# Minibinder interface review: phosphoglycerate mutase

Target, a bacterial 2,3-bisphosphoglycerate-dependent phosphoglycerate mutase: MKTLTLLRHAKSGWDDTVARDFDRPLNAKGRKAAQVVGAHLRELGLSFDHIVASPAERVVQTIADVAAGYRQPIEPAWDKRLYLASSATLLDVARESPADAERLLMIGHNPGLEDFVLLLMGSGDPALVREAELKYPTATLAELTFDVDDWTALAPAIGTLTRFIRPRDLDPALGPSEE

Starting binder, 94 residues: DELKDYVRRVYAYIRRQAIRQFRREGRERELEEFLAALDRIESDPGVEMEFNGDRYEVYDPDGNLLLRFDDDADPGNTIWYVDEDGRTFRYRLF

Modelled complex:
Amino acid sequence: MKTLTLLRHAKSGWDDTVARDFDRPLNAKGRKAAQVVGAHLRELGLSFDHIVASPAERVVQTIADVAAGYRQPIEPAWDKRLYLASSATLLDVARESPADAERLLMIGHNPGLEDFVLLLMGSGDPALVREAELKYPTATLAELTFDVDDWTALAPAIGTLTRFIRPRDLDPALGPSEE
Amino acid sequence: DELKDYVRRVYAYIRRQAIRQFRREGRERELEEFLAALDRIESDPGVEMEFNGDRYEVYDPDGNLLLRFDDDADPGNTIWYVDEDGRTFRYRLF
Repeated sequence: MKTLTLLRHAKSGWDDTVARDFDRPLNAKGRKAAQVVGAHLRELGLSFDHIVASPAERVVQTIADVAAGYRQPIEPAWDKRLYLASSATLLDVARESPADAERLLMIGHNPGLEDFVLLLMGSGDPALVREAELKYPTATLAELTFDVDDWTALAPAIGTLTRFIRPRDLDPALGPSEE
Repeated sequence: DELKDYVRRVYAYIRRQAIRQFRREGRERELEEFLAALDRIESDPGVEMEFNGDRYEVYDPDGNLLLRFDDDADPGNTIWYVDEDGRTFRYRLF
């Protein structure tokens, strides 16, 4: 069994002094959300034996804040292909994972991450499936399991959605608060 | 090129999200009007899309904002757009 965990970077800020999207940092709410997600990973006792991440600044910062909450280092292989990747590219990257890796973490961007969950998902708890089909928010973790022996066998519609965890599920203050 | 392909995928994504969310709320007329505006904007060779983290914006050649889509707006997507007559529309979806 292989386990794929997908993490969308945390919330970015609007800052008109940033020249490139690649360099756009997290905002304060995003940093807090990433730390809370990291603490939750620690509470669940989750670990990853292969980690691939987009090198965009908001992903770098997401990983740093997740690691702070997790209280363990998170050291990804940086892969430029994950920056604004399509689901097809994400599938290619996932299929390149070492055969002996059992727990893959990928950190990246929408719309590709949402598209990738929808591509891979064949089953899951109806409530989780419904939320994943509606919206994949920033700092949200999706976990799928696959009854395969090798990552090269990853294919559409064979995954089981086993977790879909949003920051607001962990701390209501991180959810909707708009006046 | 890769940028043009990404822009195409973002428009497709915006369309998918609008269809899901407006229909969930029973707002079919507003959806039809938005999709017509989105088609017009996407087909205009003079517009340019800008990416701002979790926000997508489309501008005309004069720098006027035509469309704003907040991918992670609370509680859901927030859509702002200008129709052919210059009327502005704002939707907060959940």

In the starting model, the binder's first helix lay across target L84, P111, E114 and L134. An acidic binder loop carrying D71, D72 and D74 faced target R8, K11, K29 and T138, while the binder's first two strands met target W14. All structures and binding effects described here were computed, and none was measured.

## The binder's acidic loops and first helix

The first candidate, D54L/D71E, was predicted to bind far less avidly than the starting design, which served as the running best. Binder D71 had formed a salt bridge with target R8 and a backbone hydrogen bond to K135, while D54 had grazed R8 and K11. The variant could not be placed reliably on the target. Losing a charge or lengthening an acid could each have disturbed this basic patch.

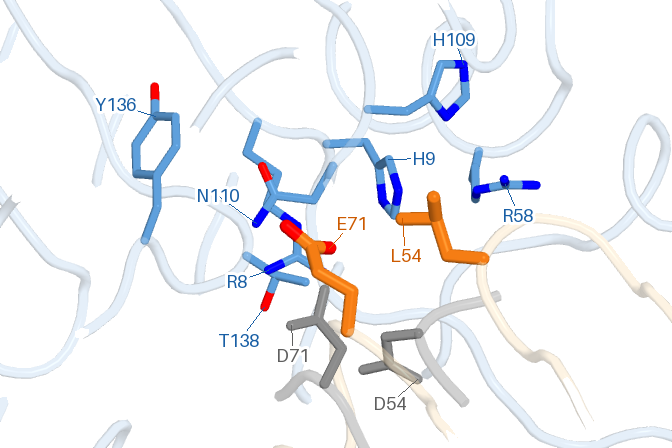
D54L/D71E laid onto the earlier pose near target R8, H9 and T138, with old side chains in gray, new ones in orange and target residues in blue. Only one of the repeated predictions is pictured each time, with dashes for its possible hydrogen bonds; a bond that most other predictions lack is treated as absent in the text.

The computed effect of D74V on binding was strongly unfavorable. Valine could not replace the aspartate's salt bridge with target K29, and no dependable binding arrangement emerged. The lost charge pair was a plausible cause, though a β-branched residue may also have strained the loop.

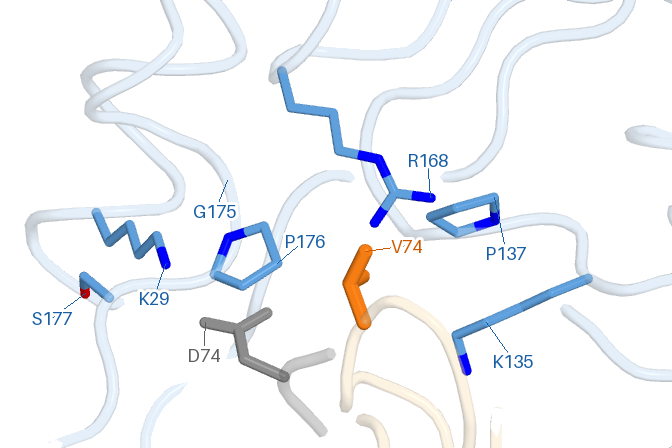
D74V laid onto the earlier pose near target K29, R168 and S177.

Given Y6L/Y13E/R24F, the model expected greatly diminished binding. Binder Y6 had rested against target L84 and P111, Y13 had hydrogen-bonded to N110 while covering P111 and E114, and binder R24 had leaned on L134. The variant's placement was uncertain. A glutamate beside target E114 may have been repelled, but no swap could be singled out.

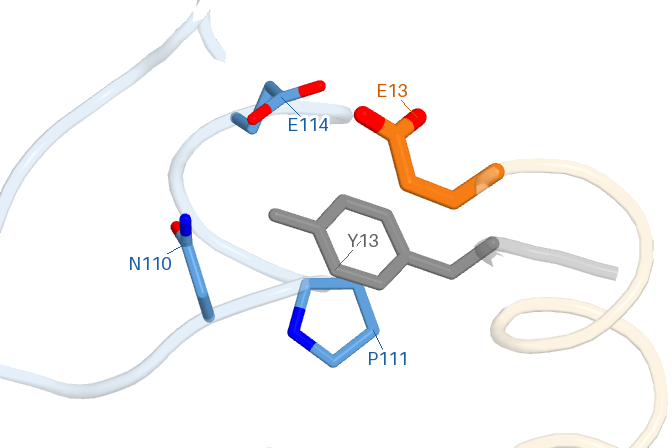
Y13E beside target N110, P111 and E114.

## Around target K135 and along helix 1

With N77E, predicted affinity stayed about where it was, and the swap was not kept. The asparagine, on the binder's fourth strand, had only brushed target K135. Glutamate offered a complementary charge but made no lasting contact with the target.

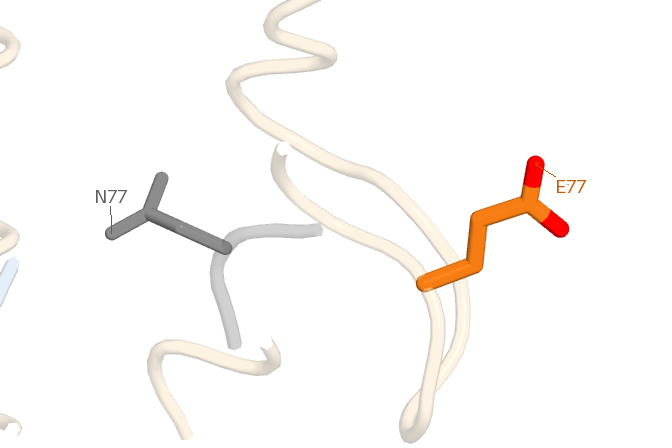
N77E with the old binder laid onto the new pose, and no target residue close enough to be drawn.

After R16L/P75R, the model showed a large loss in affinity and gave no trustworthy pose. Binder R16 had formed salt bridges with target E114 and D115, which leucine could not do. P75 had only skirted target R168 and P176, but replacing a proline could also have loosened the loop, so the cause remained unresolved.

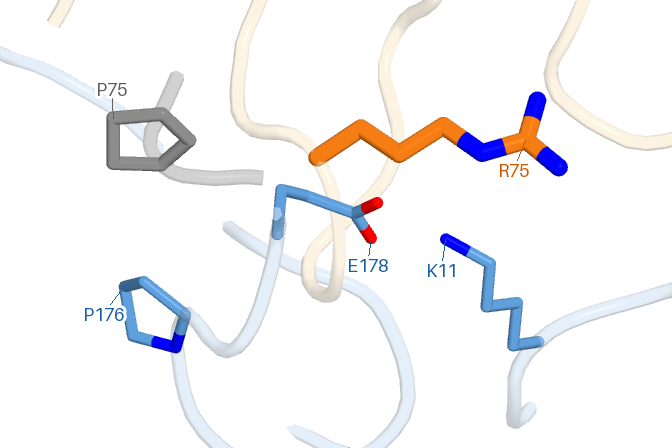
P75R laid onto the earlier pose near target K11, P176 and E178.

Swapped into the running best, D72L severely impaired predicted binding. The aspartate had hydrogen-bonded to both the side chain and backbone of target T138, and its own backbone had bonded to K11. Leucine is similar in size but has no side-chain acceptors, which probably explained why the model no longer settled on a complex.

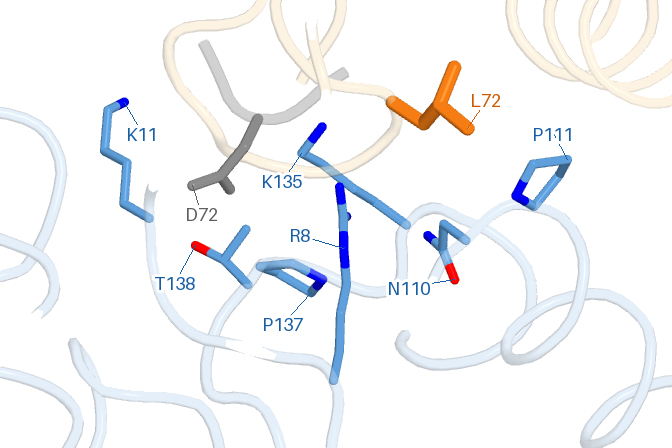
D72L laid onto the earlier pose among target K11, K135, P137 and T138.

The Q17R/F94R variant was predicted to bind more avidly and became the running best. Binder Q17 gave up a hydrogen bond to target E114, and the arginine lay along K135 instead. At the binder's C-terminus, F94 had hardly reached target L134, whereas R94 made a backbone hydrogen bond to K135. Binder Y13, A73 and D74 also settled against target N110, W14 and K11, respectively. The gain may have reflected closer seating overall, and neither swap was tested alone.

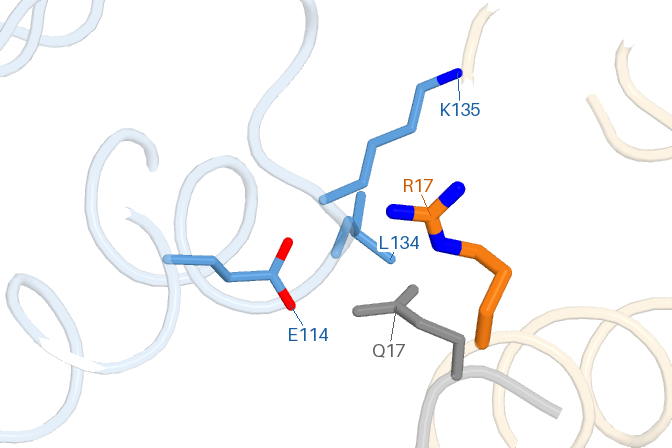
Q17R near target E114, L134 and K135.

For Y6V/R9I, the modelled effect on binding was unfavorable. Valine lost the tyrosine's contact with target L84 and P111. Isoleucine lost the arginine's hydrogen bond to the L84 backbone and only skimmed S86. Binder Y13 also drew away from target N110. The shorter side chains apparently could not span the gap at this end of the helix.

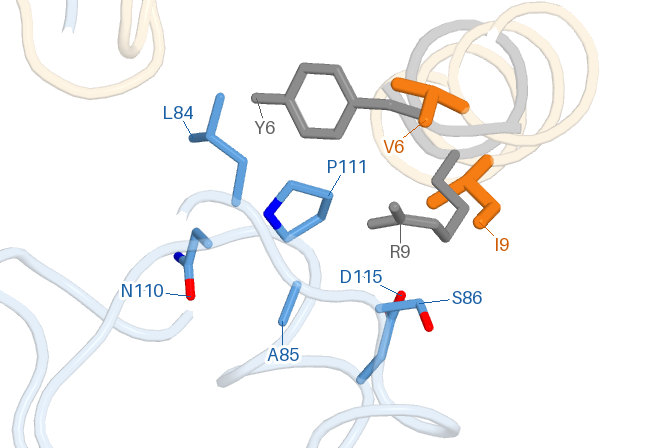
Y6V/R9I opposite target L84, S86 and P111.

## Facing target R8, K11 and W14

Given D71E alone, the model expected sharply diminished binding. The salt bridge to target R8 survived, but binder D72 lost its salt bridge with target K11, D74 left K11, and Y13 left N110. The extra methylene probably displaced the neighboring residues while preserving the charge pair. This swap might therefore have been enough to explain the earlier D54L/D71E result.

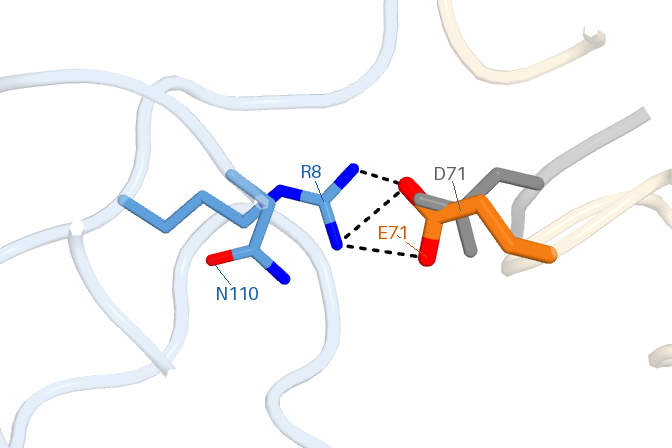
D71E beside target R8 and N110.

With R55K, predicted affinity fell. Both side chains lay against target W14, but binder D72 lost its backbone hydrogen bond to target K11, its salt bridge with K135 and its contact with P137. Arginine's flat guanidinium group generally suits an indole ring, and it may have held the nearby loop in position better than lysine did.

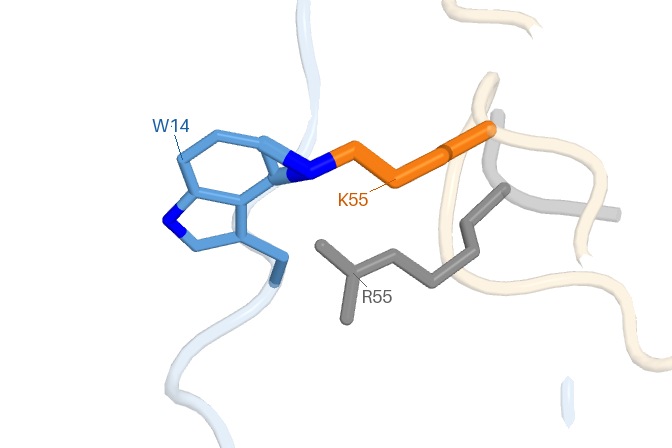
R55K against target W14.

After V10E/D54Y, the binder showed a large computed loss in affinity, with no credible placement on the target. In the running best, binder D54 had formed a salt bridge with target R8, and V10 had lightly touched P111. A bulky ring in place of that acid, or a new charge beside the nonpolar proline, could have been responsible.

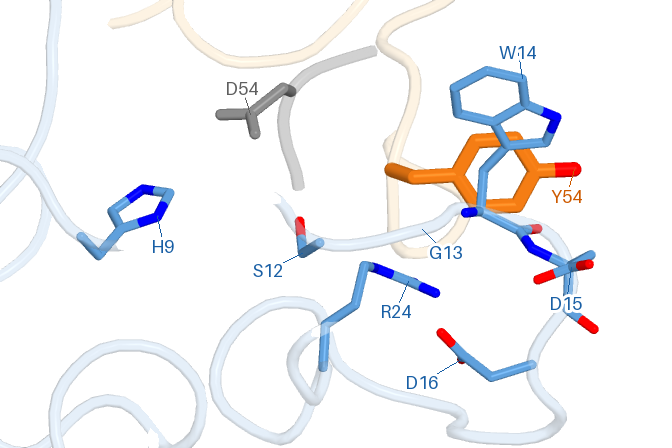
D54Y laid onto the earlier pose near target H9, S12, W14 and R24.

Introducing D72N impaired predicted binding. Asparagine kept a hydrogen bond to target T138 and the backbone bond to K11. It lost the salt bridges that aspartate was by then making with K11 and K135, along with the bond to the T138 backbone. Binder P75 gained contact with target E179, while D74 left K11. Alongside the larger drop for D72L, this suggested that both hydrogen bonding and negative charge mattered here.

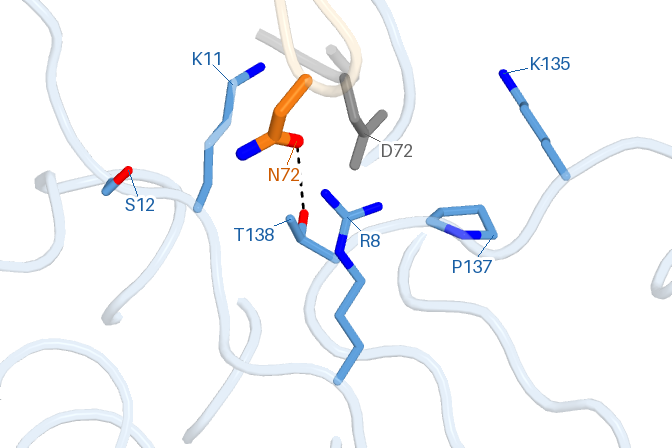
D72N among target K11, K135 and T138.

## The binder's strands, the P111 patch and the target's tail

The N77D variant was expected to bind more avidly and became the running best. A glancing contact with target K135 turned into a salt bridge, although binder A73 and D74 lost contact with target W14 and K11. Since glutamate had changed little in an earlier background, charge alone seemed insufficient. The shorter aspartate probably put its carboxylate where the lysine could reach it.

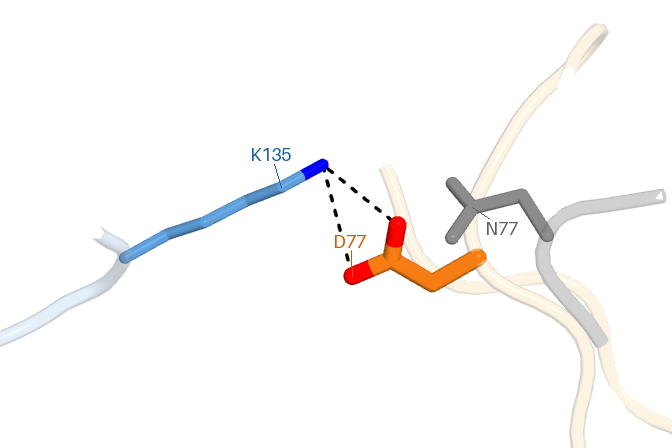
N77D beside target K135.

The predicted effect of Y6R/Y13F/P75Y was roughly neutral, so the running best stood. Binder R6 retained only a faint touch on target L84. F13 still covered P111 and E114 but no longer engaged N110, and Y75 lay against S177 and E179 in the target's tail. Binder D71 gained hydrogen bonds to target R8 and N110, while D72 lost its salt bridge with K135. Gains and losses may have cancelled.

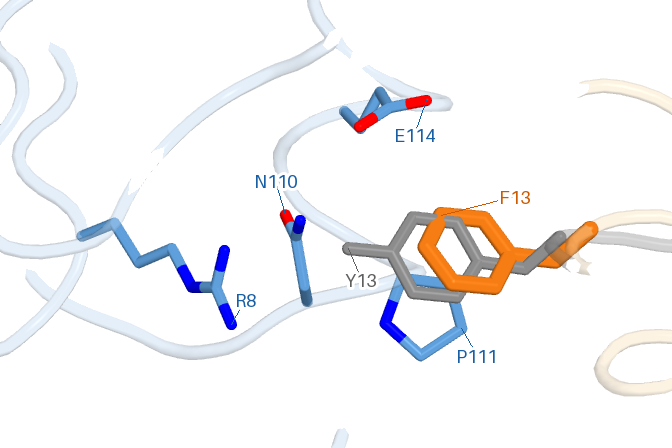
Y13F near target R8, N110, P111 and E114.

Given D70Q/D74E/D77F, the model expected much weaker binding, and the pose shifted. Binder position 70 left target W14. E74 merely rested on P176, where aspartate had paired with K29 and hydrogen-bonded to S177, and F77 lost the K135 salt bridge. Binder E50 and N52 found contacts around target W14, but R16 and Q21 pulled away from L118 and L134. With several anchors altered together, no single swap could be blamed.

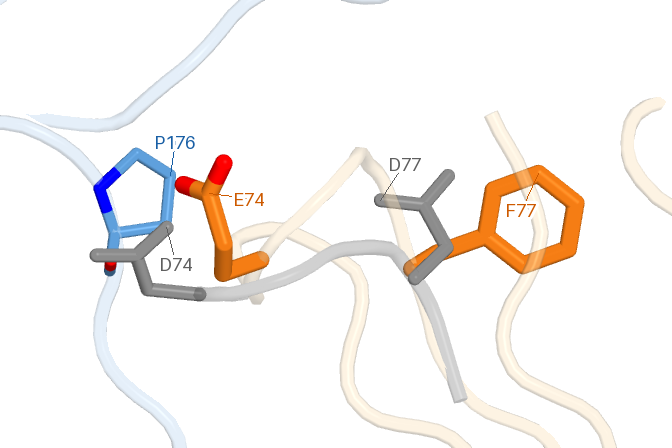
D74E/D77F near target P176, with the old binder laid onto the new pose.

With Y13F/N52F/P75K, predicted affinity rose, and this candidate became the running best. Binder F13 lacked the tyrosine's hydrogen bond to target N110 but stayed against N110, P111 and E114. Binder D71 hydrogen-bonded to N110 and R8, as in the previous Y13F candidate, so removing the hydroxyl may have made room for it. F52 gave up a hydrogen bond to target R24 and sat only loosely near W14. K75 lay against target E179, and binder D74 gained a backbone-to-backbone bond with S177. The credit belonged to the three swaps jointly.

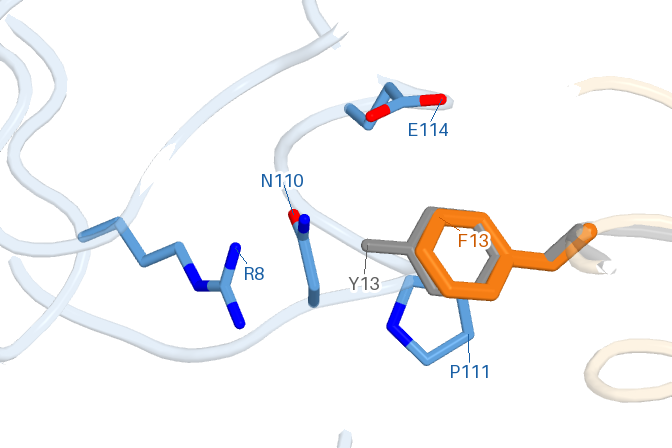
Y13F with target R8, N110, P111 and E114.

After D70R, the model showed a large loss in affinity, and the swap was dropped. Arginine still touched target W14, and binder D74 gained a salt bridge with K11. However, binder F13 left target N110, D71 lost its backbone bond to R8, and D72 lost its salt bridge with K135. A long, positive side chain probably unsettled the adjoining acidic loop.

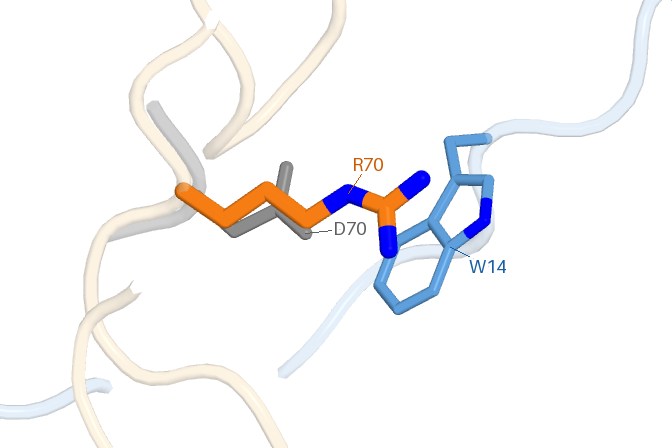
D70R against target W14.

## The interface as a whole

The best design carried Y13F/Q17R/N52F/P75K/N77D/F94R. It was predicted to bind far better than the starting design, with a confidently modelled interface.

Its sequence: DELKDYVRRVYAFIRRRAIRQFRREGRERELEEFLAALDRIESDPGVEMEFFGDRYEVYDPDGNLLLRFDDDADKGDTIWYVDEDGRTFRYRLR

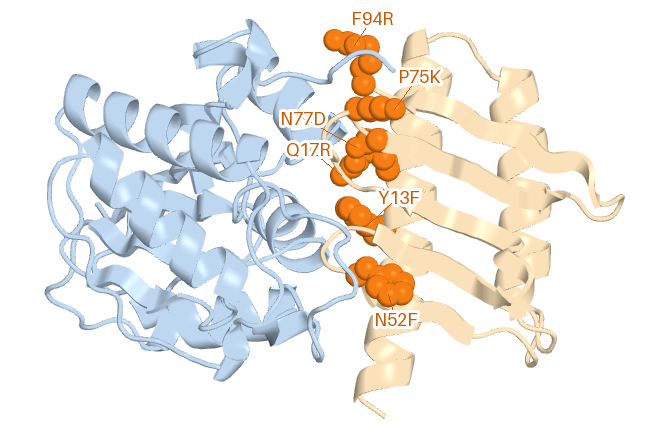
The whole final complex, with the target pale blue, the binder pale orange and the side chains that differ from the start as orange spheres.

Above all, the predictions favored short acids facing the target's basic patch: binder D71 at R8, D72 among K11, K135 and T138, D74 near K29 and S177, and D77 at K135. Single swaps supported each of these. Binder D54, at target R8, was changed only in combinations, both of which fared poorly. Beside target W14, the model preferred binder R55 to lysine and D70 to arginine.

Along helix 1, the predictions favored aromatic rings at binder positions 6 and 13 over the target's L84 and P111 surface, a long side chain such as R9 reaching S86, and arginines at 16 and 17 facing E114 and D115. That evidence came from combined swaps, as did the support for F52, K75 and R94.

The changes to avoid, by these predictions, were hydrophobic residues at 72 or 74, a neutral amide at 72, a longer acid at 71 and charge reversal at 70. Even swaps that kept both their charge and a direct contact lowered predicted affinity when the contacts around binder D72 gave way.